Notebook on a helical minibinder against a MerR family transcriptional regulator

The target was a MerR family transcriptional regulator from Pseudomonadota, a member of a well-known family of DNA-binding proteins. The chosen site posed a mixed chemical problem. Its helices offered many leucines, which call for apolar partners, but arginines, aspartate and glutamates stood among them. A binder had to cover the greasy surface without leaving charges badly matched. All structures and binding effects described here were computed; nothing was measured.

Target sequence: MSTTPKRVATRAATAEPATELTLLDISRTCAVQTDFILELIEEGVLAPLAGSAPGSWRFTTVQTRQVTVAARLQRDLGVNPAGAALALQLLDELETLRAQLAASASDDDSGPSSTRSD

Starting binder sequence: MDKSIIDVLLKYYDKLIKEAGMSPEEAARFLKEILKYYIEKQGIPEEEAKELIKEFEKEIKKLQ

Computed backbone of the complex, before any changes:
């Protein structure tokens, strides 16, 4: 039994923005009922990427993360949909602030250490 | 110390009470959980995290 180690660079860092998740995919991934996701959409805090009806809606992986946070807050703190919407806005502001501080503080990747492949 | 993070959290205190109908105590717990999640997600060093939480608790008590 021998497994050939693959050097294939399956780069998760490659953009997977075309990943289109359905309402059911998000429900399963985040362990929440679809009704909760529908409430987030009705509050305007979550908007499907495409589709005009629930069965045709598509979402991104970024939105899956948003639902995960909102679900945690509902479970732990009992927040209503309005509170979940404010939570997501707040987290987005915090991430933006942190990214701006990191970018302006230093660009440590200023040495694009090229791939030194021989 | 990143006091800007605390300032952002405190801005949402009134919003949570007025727009989400939370009590002052619920709003304070809500913001503390958000700060904890942020600390974990960003991998903030323990010593910096302790100072952030301490400053947050100090400031939020003034509002309660």
């Amino acid at each position: 039994m021998s497994t050939t180690p693959k050097r294939v660079a399956t780069r998760a860092a490659t953009a997977e923005p075309a990943t289109e998740l359905t309402l059911l995919d998000i429900s399963r991934t985040c362990a929440v009922q679809t009704d909760f996701i529908l409430e987030l959409i009705e509050e305007g805090v979550l908007a499907p990427l495409a589709g005009s009806a629930p069965g045709s809606w598509r979402f991104t992986t970024v939105q899956t993360r948003q639902v995960t946070v909102a679900a945690r807050l509902q479970r732990d703190l009992g927040v209503n949909p309005a509170g979940a919407a404010l939570a997501l806005q707040l987290l987005d502001e915090l991430e933006t602030l942190r990214a701006q501080l990191a970018a302006s503080a230093s660009d440590d990747d200023s040495g694009p250490s090229s791939t030194r492949s021989d | 110390m990143d006091k800007s993070i605390i300032d952002v959290l405190l801005k949402y205190y009134d919003k949570l009470i007025k727009e989400a109908g939370m009590s002052p105590e619920e709003a304070a717990r809500f913001l503390k959980e958000i700060l904890k999640y942020y600390i974990e997600k960003q991998g903030i060093p323990e010593e910096e995290a302790k100072e952030l939480i301490k400053e947050f608790e100090k400031e939020i008590k003034k509002l309660q």

The starting binder, a 64-residue minibinder, used its first two helices. On helix 1, Ser4 and Ile5 lay against the target's Leu97, Val8 against Leu94, and Tyr12 against Leu86, Gln89, Leu90 and Glu93, with a hydrogen bond to Glu93. Binder Lys11 paired with the same glutamate. On helix 2, Phe30, Ile34 and Tyr37 covered other apolar parts of the site. This design was the first incumbent.

The first candidate carried lysine 15 to glycine, phenylalanine 30 to tyrosine and tyrosine 37 to serine. In the incumbent, Lys15 lay along the target's Leu86, Phe30 met Leu73, Leu77, Val79 and Ala87, and Tyr37 met Val69 and Leu91. Predicted affinity fell sharply, and the incumbent stayed. The model gave no dependable placement for the new side chains. Lost apolar surface at 15 and 37 may have contributed, but the three effects could not be separated.

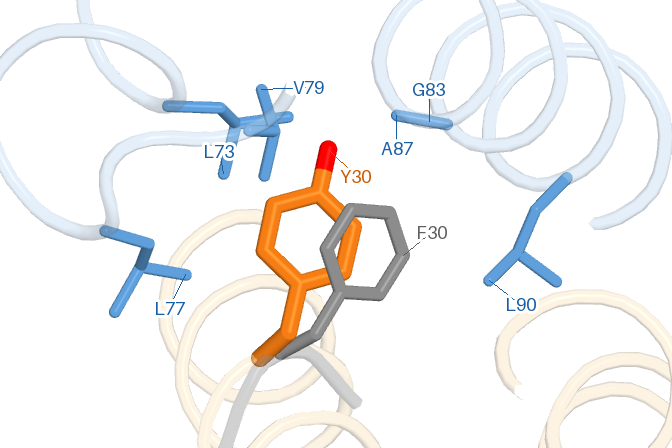
Phenylalanine 30 to tyrosine near target Leu73, Leu77, Val79 and Ala87, laid onto the earlier design's pose, with the old side chain gray, the new one orange and the target's residues blue. The close-ups each come from a single predicted structure, whose polar contacts are dashed; the text follows the consensus of the predictions, so the two can differ.

The next candidate combined leucine 9 to valine, glutamate 33 to alanine and lysine 50 to arginine. Leu9 had touched the target's Leu90 and Glu33 its Leu77, while Lys50 had no steady contact. Predicted affinity was essentially unchanged, so the incumbent was kept. Val9 now met Leu94, and Ala33 still met Leu77. Both replacements were apolar, which probably suited these leucines.

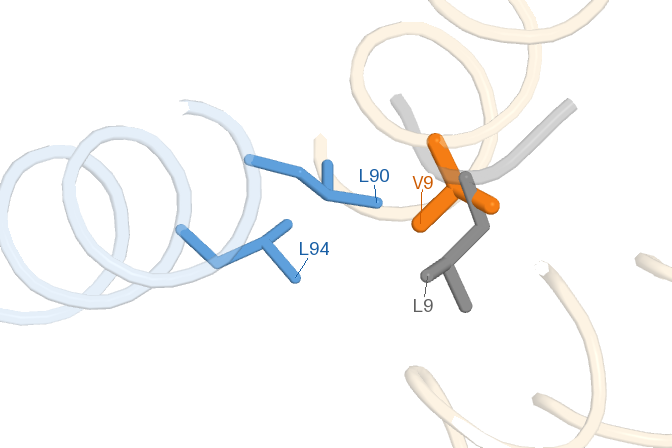
Leucine 9 to valine beside target Leu90 and Leu94.

Serine 4 to methionine was then paired with glutamine 42 to aspartate. Ser4 had rested on the target's Leu97, and Gln42 had only grazed Glu95 and Arg98. Predicted affinity held level, and neither mutation was carried forward. Met4 reached both Leu97 and Leu101, while Asp42 formed a salt bridge with Arg98. These contacts suited the chemistry, yet they brought no predicted gain.

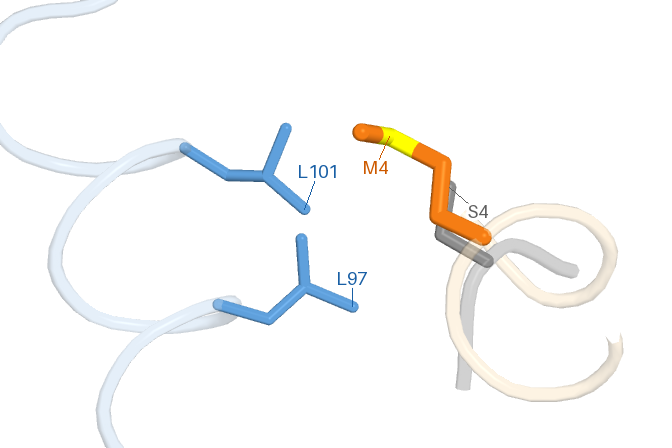
Serine 4 to methionine near target Leu97 and Leu101.

Another candidate took lysine 15 to threonine, glutamate 33 to arginine and glutamate 40 to tyrosine. Lys15 had covered the target's Leu86, Glu33 had touched Leu77, and Glu40 had made slight contact with Arg72. Predicted affinity fell, leaving the incumbent in place. No trustworthy pose emerged for the variant. Arginine at 33 would put positive charge in the neighborhood of Arg72, a plausible liability, though the other two mutations could also have contributed.

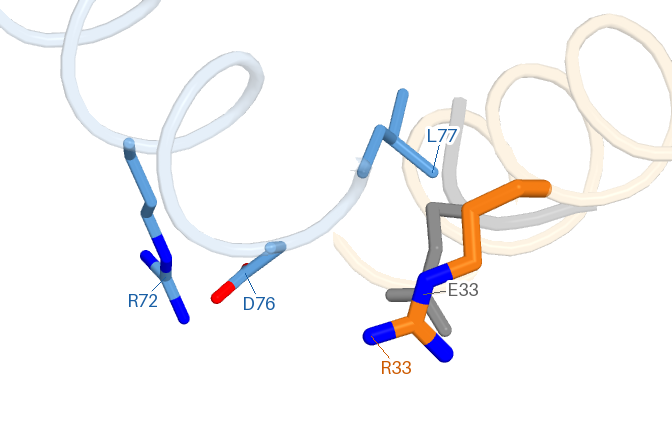
Glutamate 33 to arginine near target Arg72, Asp76 and Leu77.

Isoleucine 5 to tryptophan and arginine 29 to tryptophan came next. Ile5 had packed against the target's Leu97; Arg29 had skimmed Leu77. The candidate matched the incumbent in predicted affinity and was set aside. Trp5 kept the Leu97 contact, and Trp29 made a firmer one with Leu77. The added aromatic surface evidently bought little, and the contacts alone did not explain why.

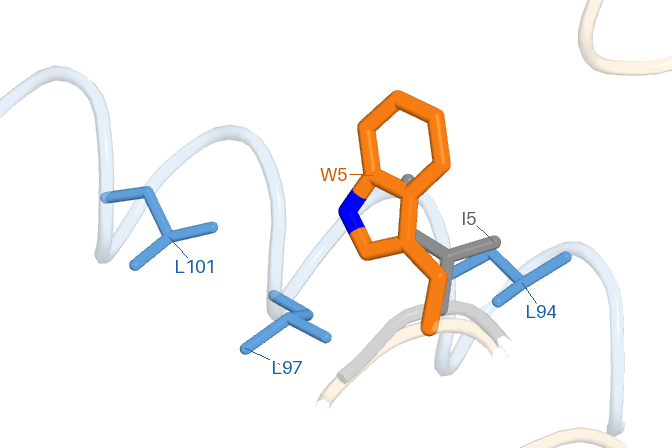
Isoleucine 5 to tryptophan near target Leu94, Leu97 and Leu101.

Two tyrosines changed together in the following candidate: tyrosine 12 to methionine and tyrosine 38 to glycine. Tyr12 had contacted the target's Leu86, Gln89, Leu90 and Glu93, including the hydrogen bond to Glu93; Tyr38 had covered Leu94 and Arg98. Predicted affinity dropped sharply, and the incumbent remained. The interface could not be placed with confidence. Methionine cannot replace tyrosine's side-chain hydrogen bond, and glycine has no side chain to cover Leu94, so either loss may have mattered.

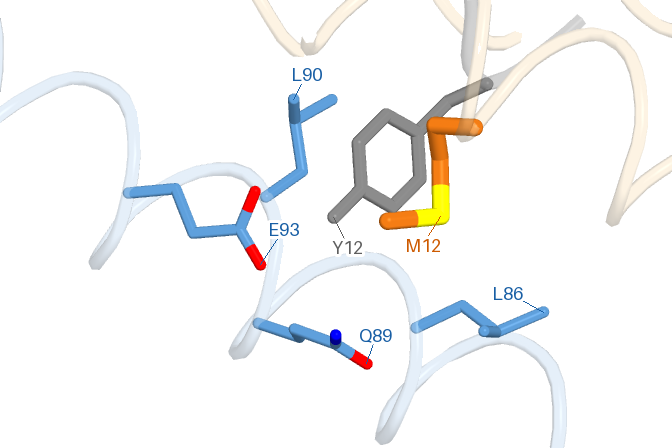
Tyrosine 12 to methionine among target Leu86, Gln89, Leu90 and Glu93.

Glutamate 33 to glutamine was tested with tyrosine 38 to phenylalanine. The old residues had touched the target's Leu77 and its Leu94 and Arg98, respectively. There was no real movement in predicted affinity, and the incumbent was retained. Gln33 still met Leu77, while Phe38 met Leu94, Glu95 and Arg98. Keeping the aromatic ring at 38 probably preserved most of what that position supplied.

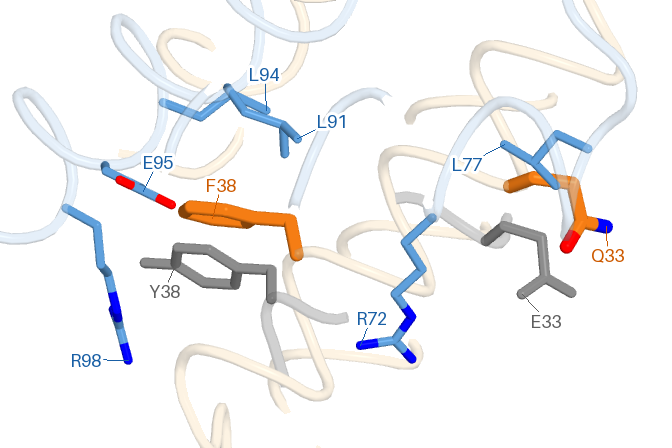
Tyrosine 38 to phenylalanine and glutamate 33 to glutamine near target Arg72, Leu77, Leu91, Leu94, Glu95 and Arg98.

Lysine 41 to glutamate and isoleucine 53 to leucine made up the next candidate. Lys41 had sat near the target's Arg65, like charge facing like, and Ile53 had no steady target contact. Predicted affinity stayed about where it was, and the incumbent stood. Glu41 removed the like-charge pairing but only brushed Arg65; Leu53 remained without a target partner. The weak contact at 41 may explain why the charge reversal brought no benefit.

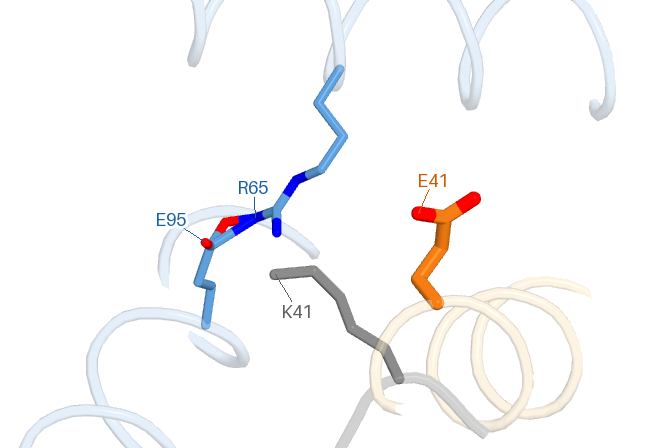
Lysine 41 to glutamate near target Arg65 and Glu95.

Glutamate 19 to valine and glutamate 48 to aspartate followed. Glu19 had made only light contact with the target's Ala82 and Leu86, and Glu48 had none that was steady. Again predicted affinity was flat, so neither mutation was adopted. Val19 packed against Leu86, as an apolar side chain might be expected to do, while Asp48 still lacked a target contact.

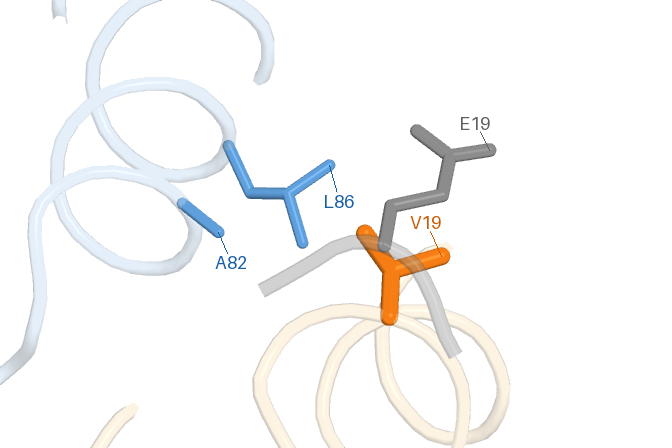
Glutamate 19 to valine beside target Ala82 and Leu86.

One candidate replaced aspartate 2 with histidine and arginine 29 with lysine. Asp2 had barely reached the target's Leu101, and Arg29 had grazed Leu77. Predicted affinity did not shift appreciably, and the incumbent was unchanged. His2 had no steady contact, whereas Lys29 lay more firmly on Leu77. Both positions seemed to be minor contributors in this pairing.

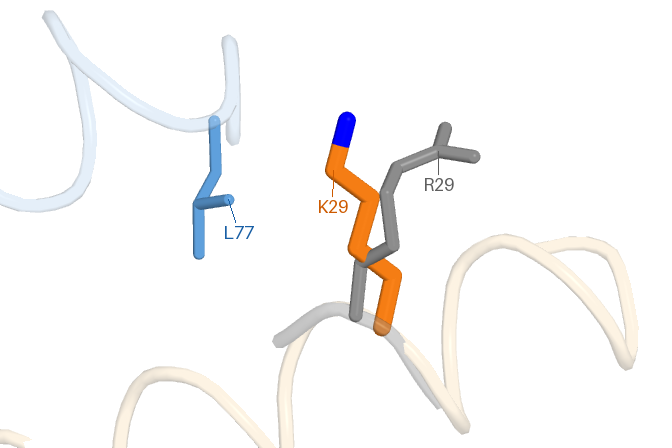
Arginine 29 to lysine beside target Leu77.

A helix 1 candidate joined isoleucine 5 to leucine, leucine 9 to tyrosine and tyrosine 12 to serine. Ile5 had touched the target's Leu97, Leu9 its Leu90, and Tyr12 the group formed by Leu86, Gln89, Leu90 and Glu93. Predicted affinity fell steeply; the incumbent was kept. The variant had no reliable pose. Serine removed the broad aromatic surface at 12, a likely source of trouble, but the changes at 5 and 9 left the cause unresolved.

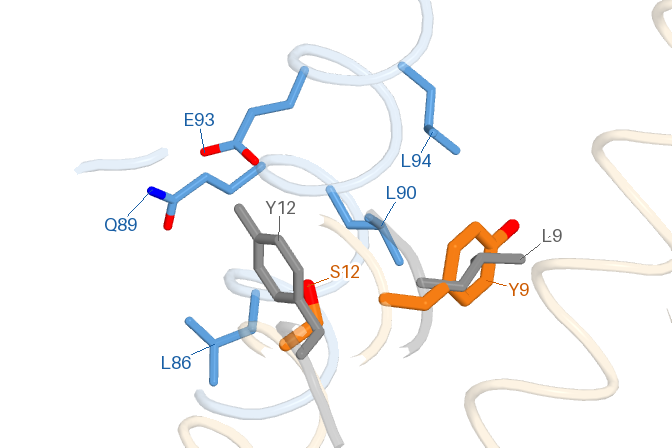
Tyrosine 12 to serine and leucine 9 to tyrosine near target Leu86, Gln89, Leu90, Glu93 and Leu94.

Methionine 1 to serine, glutamate 19 to isoleucine and tyrosine 37 to isoleucine were then combined. Met1 had no steady contact, Glu19 lightly touched the target's Ala82 and Leu86, and Tyr37 packed against Val69 and Leu91. Predicted affinity rose, and all three mutations were carried into a new incumbent. Ile19 rested on Leu86, Ile37 on Arg72 and Leu91, and binder Glu33 gained a salt bridge with Arg72. Better apolar cover and charge pairing were plausible reasons, but no single mutation could claim the gain.

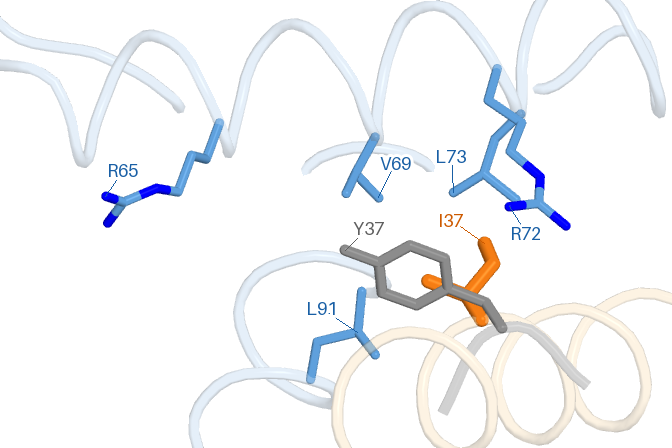
Tyrosine 37 to isoleucine near target Arg65, Val69, Arg72, Leu73 and Leu91.

On that background, leucine 9 to valine returned with isoleucine 34 to threonine. Leu9 had met the target's Leu90, and Ile34 had met Leu73, Ala87, Leu90 and Leu91. Predicted affinity came out nearly even, so the incumbent was kept. Val9 touched Leu90 and Leu94; Thr34 lost only the Leu73 contact, although Glu33 lost its salt bridge with Arg72. The retained apolar contacts may have offset those losses.

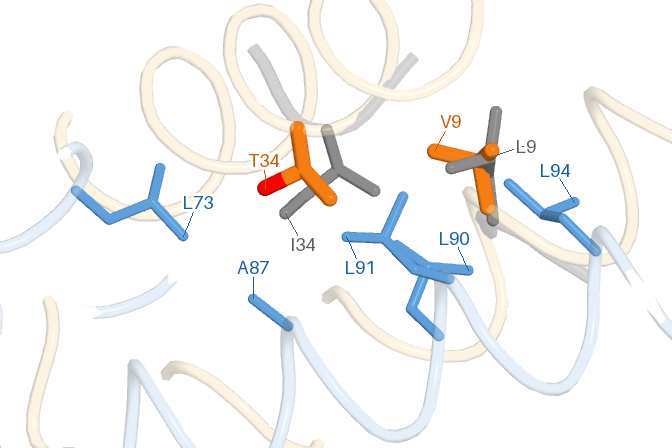
Isoleucine 34 to threonine and leucine 9 to valine near target Leu73, Ala87, Leu90, Leu91 and Leu94.

Tyrosine 12 to tryptophan, phenylalanine 30 to tyrosine and isoleucine 34 to leucine formed the next candidate. Tyr12 had packed on the target's Leu86, Gln89 and Leu90, with hydrogen bonds to Gln89 and Glu93. Phe30 had covered Val79, Gly83 and Ala87, and Ile34 had reached Leu73, Ala87, Leu90 and Leu91. Predicted affinity fell sharply, and the incumbent stayed. No confident interface was recovered. Similar size or apolar character had not been enough to preserve this group, but the responsible mutation remained unclear.

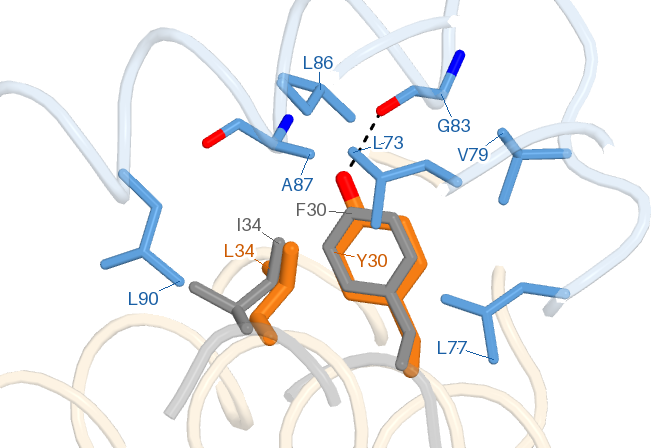
Phenylalanine 30 to tyrosine and isoleucine 34 to leucine near target Leu73, Leu77, Val79, Gly83, Leu86, Ala87 and Leu90.

Serine 4 to methionine was tried again, this time with leucine 16 to alanine. Ser4 had packed against the target's Leu97 and Leu16 against Leu86. Predicted affinity rose, and both mutations entered the new incumbent. Met4 still met Leu97, Ala16 only brushed Leu86, and Phe30 now reached Leu86. The smaller alanine may have made room for that aromatic contact, though the pair's effects were not separated.

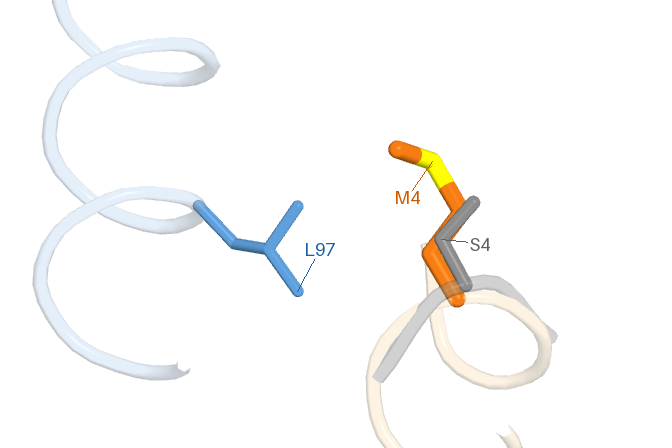
Serine 4 to methionine beside target Leu97.

The updated incumbent next received glutamate 26 to glutamine, isoleucine 37 to leucine and lysine 41 to leucine. Glu26 had no steady contact, Ile37 had packed on the target's Arg72 and Leu91, and Lys41 had paired with Glu95. Predicted affinity fell, and the incumbent remained. Leu37 moved to Val69, while Leu41 made only faint contact with Arg65 and Glu95. Loss of the opposite-charge pair at 41 was one plausible cost.

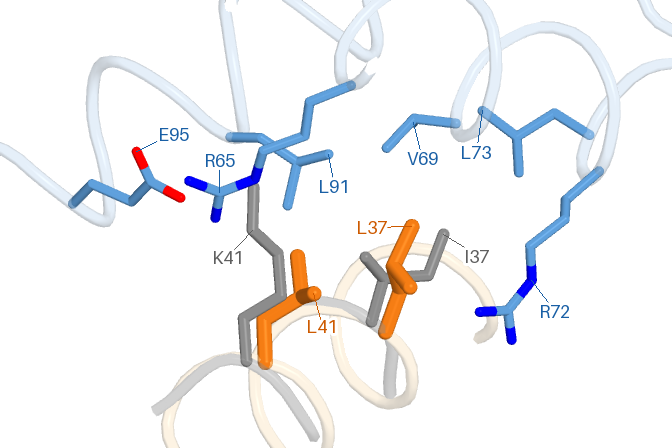
Isoleucine 37 to leucine and lysine 41 to leucine near target Arg65, Val69, Arg72, Leu73, Leu91 and Glu95.

Phenylalanine 30 to glutamate and glutamate 33 to serine were tested together. Phe30 had packed on the target's Val79, Gly83, Leu86 and Ala87; Glu33 had joined Arg72 in a salt bridge and touched Leu73 and Leu77, despite nearby Asp76. Predicted affinity collapsed, leaving the incumbent intact. Glu30 and Ser33 kept only light contacts. A charged side chain at 30 was poorly suited to the apolar patch, which probably contributed.

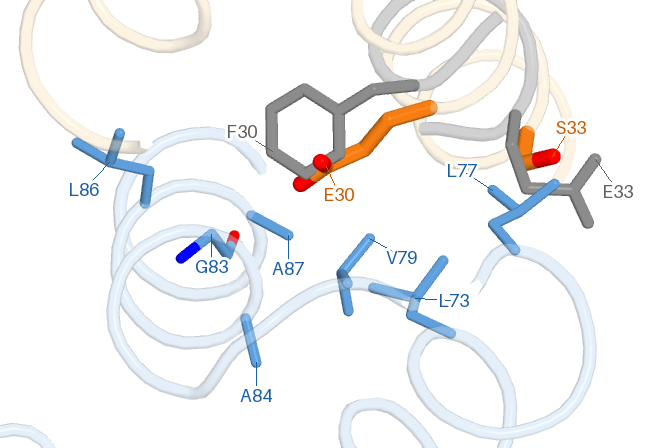
Phenylalanine 30 to glutamate and glutamate 33 to serine near target Leu73, Leu77, Val79, Gly83, Ala84, Leu86 and Ala87.

Leucine 9 to arginine, methionine 22 to glutamine and glutamine 42 to glutamate followed. Leu9 had touched the target's Leu90, Met22 its Val79, and Gln42 had packed on and hydrogen-bonded to Arg98. Predicted affinity fell, so none was adopted. Arg9 still met Leu90, but Gln22 only grazed Gly83. Glu42 paired with Arg98 while also approaching like-charged Glu95, a mixed arrangement that may have limited its value.

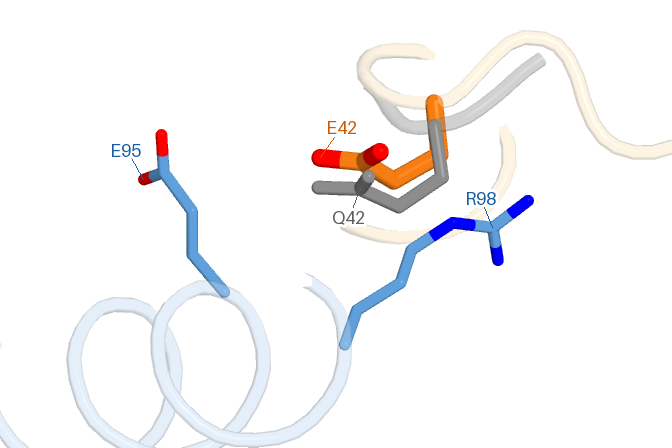
Glutamine 42 to glutamate near target Glu95 and Arg98.

Finally, phenylalanine 30 to tryptophan was joined to isoleucine 34 to glycine. Phe30 had met the target's Val79, Gly83, Leu86 and Ala87, and Ile34 had met Ala87, Leu90 and Leu91. Predicted affinity fell, and the incumbent held. Trp30 packed on Val79, Leu86, Ala87 and Leu90 and hydrogen-bonded to Gly83's backbone, but Gly34 barely touched Leu91. The missing side chain at 34 probably outweighed the added contacts at 30.

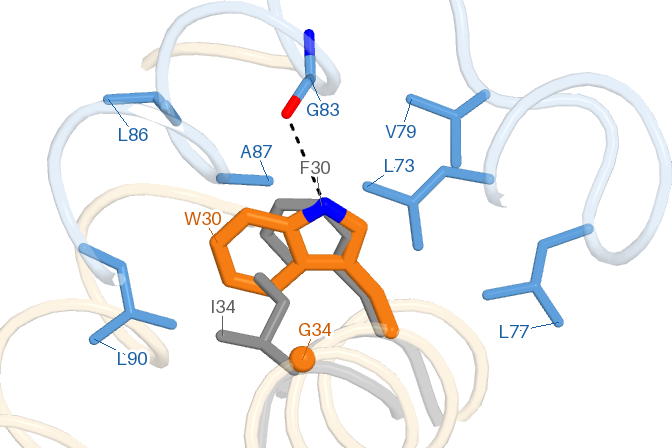
Phenylalanine 30 to tryptophan and isoleucine 34 to glycine near target Leu73, Leu77, Val79, Gly83, Leu86, Ala87 and Leu90.

The best design was therefore the incumbent carrying Ser1, Met4, Ala16, Ile19 and Ile37. Its predicted affinity was far above that of the starting binder, and its modelled interface was confident.

Final binder sequence: SDKMIIDVLLKYYDKAIKIAGMSPEEAARFLKEILKIYIEKQGIPEEEAKELIKEFEKEIKKLQ

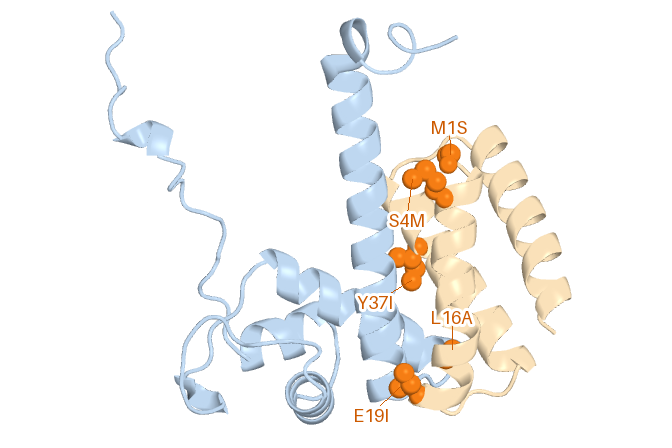
The whole final complex, with the target pale blue, the binder pale orange and the side chains that differ from the start shown as orange spheres.

The predictions favored a binder whose first two helices gave this target apolar cover with charges placed selectively. At 12, tyrosine was the safest choice: methionine, serine and tryptophan all appeared in sharply weaker candidates, though never alone. Phenylalanine was likewise favored at 30, where tyrosine, tryptophan and glutamate accompanied losses. Position 34 wanted a side chain that could reach Ala87, Leu90 and Leu91; threonine was tolerated, while glycine and leucine appeared only in losing combinations.

Isoleucine was favored at 37, and an apolar residue at 19 suited Leu86. Methionine at 4 kept Leu97 covered, but its benefit depended on a combination that included alanine at 16. Leucine or valine served at 9; tyrosine and arginine there came with losses. An aromatic residue at 38 was a sensible choice for Leu94.

Among charged partners, Glu33 could pair with Arg72 and Lys41 with Glu95, but neither contact proved indispensable, since some replacements were neutral on the starting background. The predictions advised against stripping large side chains from the leucine-rich surface, putting charge at 30, or assuming that a new salt bridge or a larger aromatic residue would by itself raise affinity.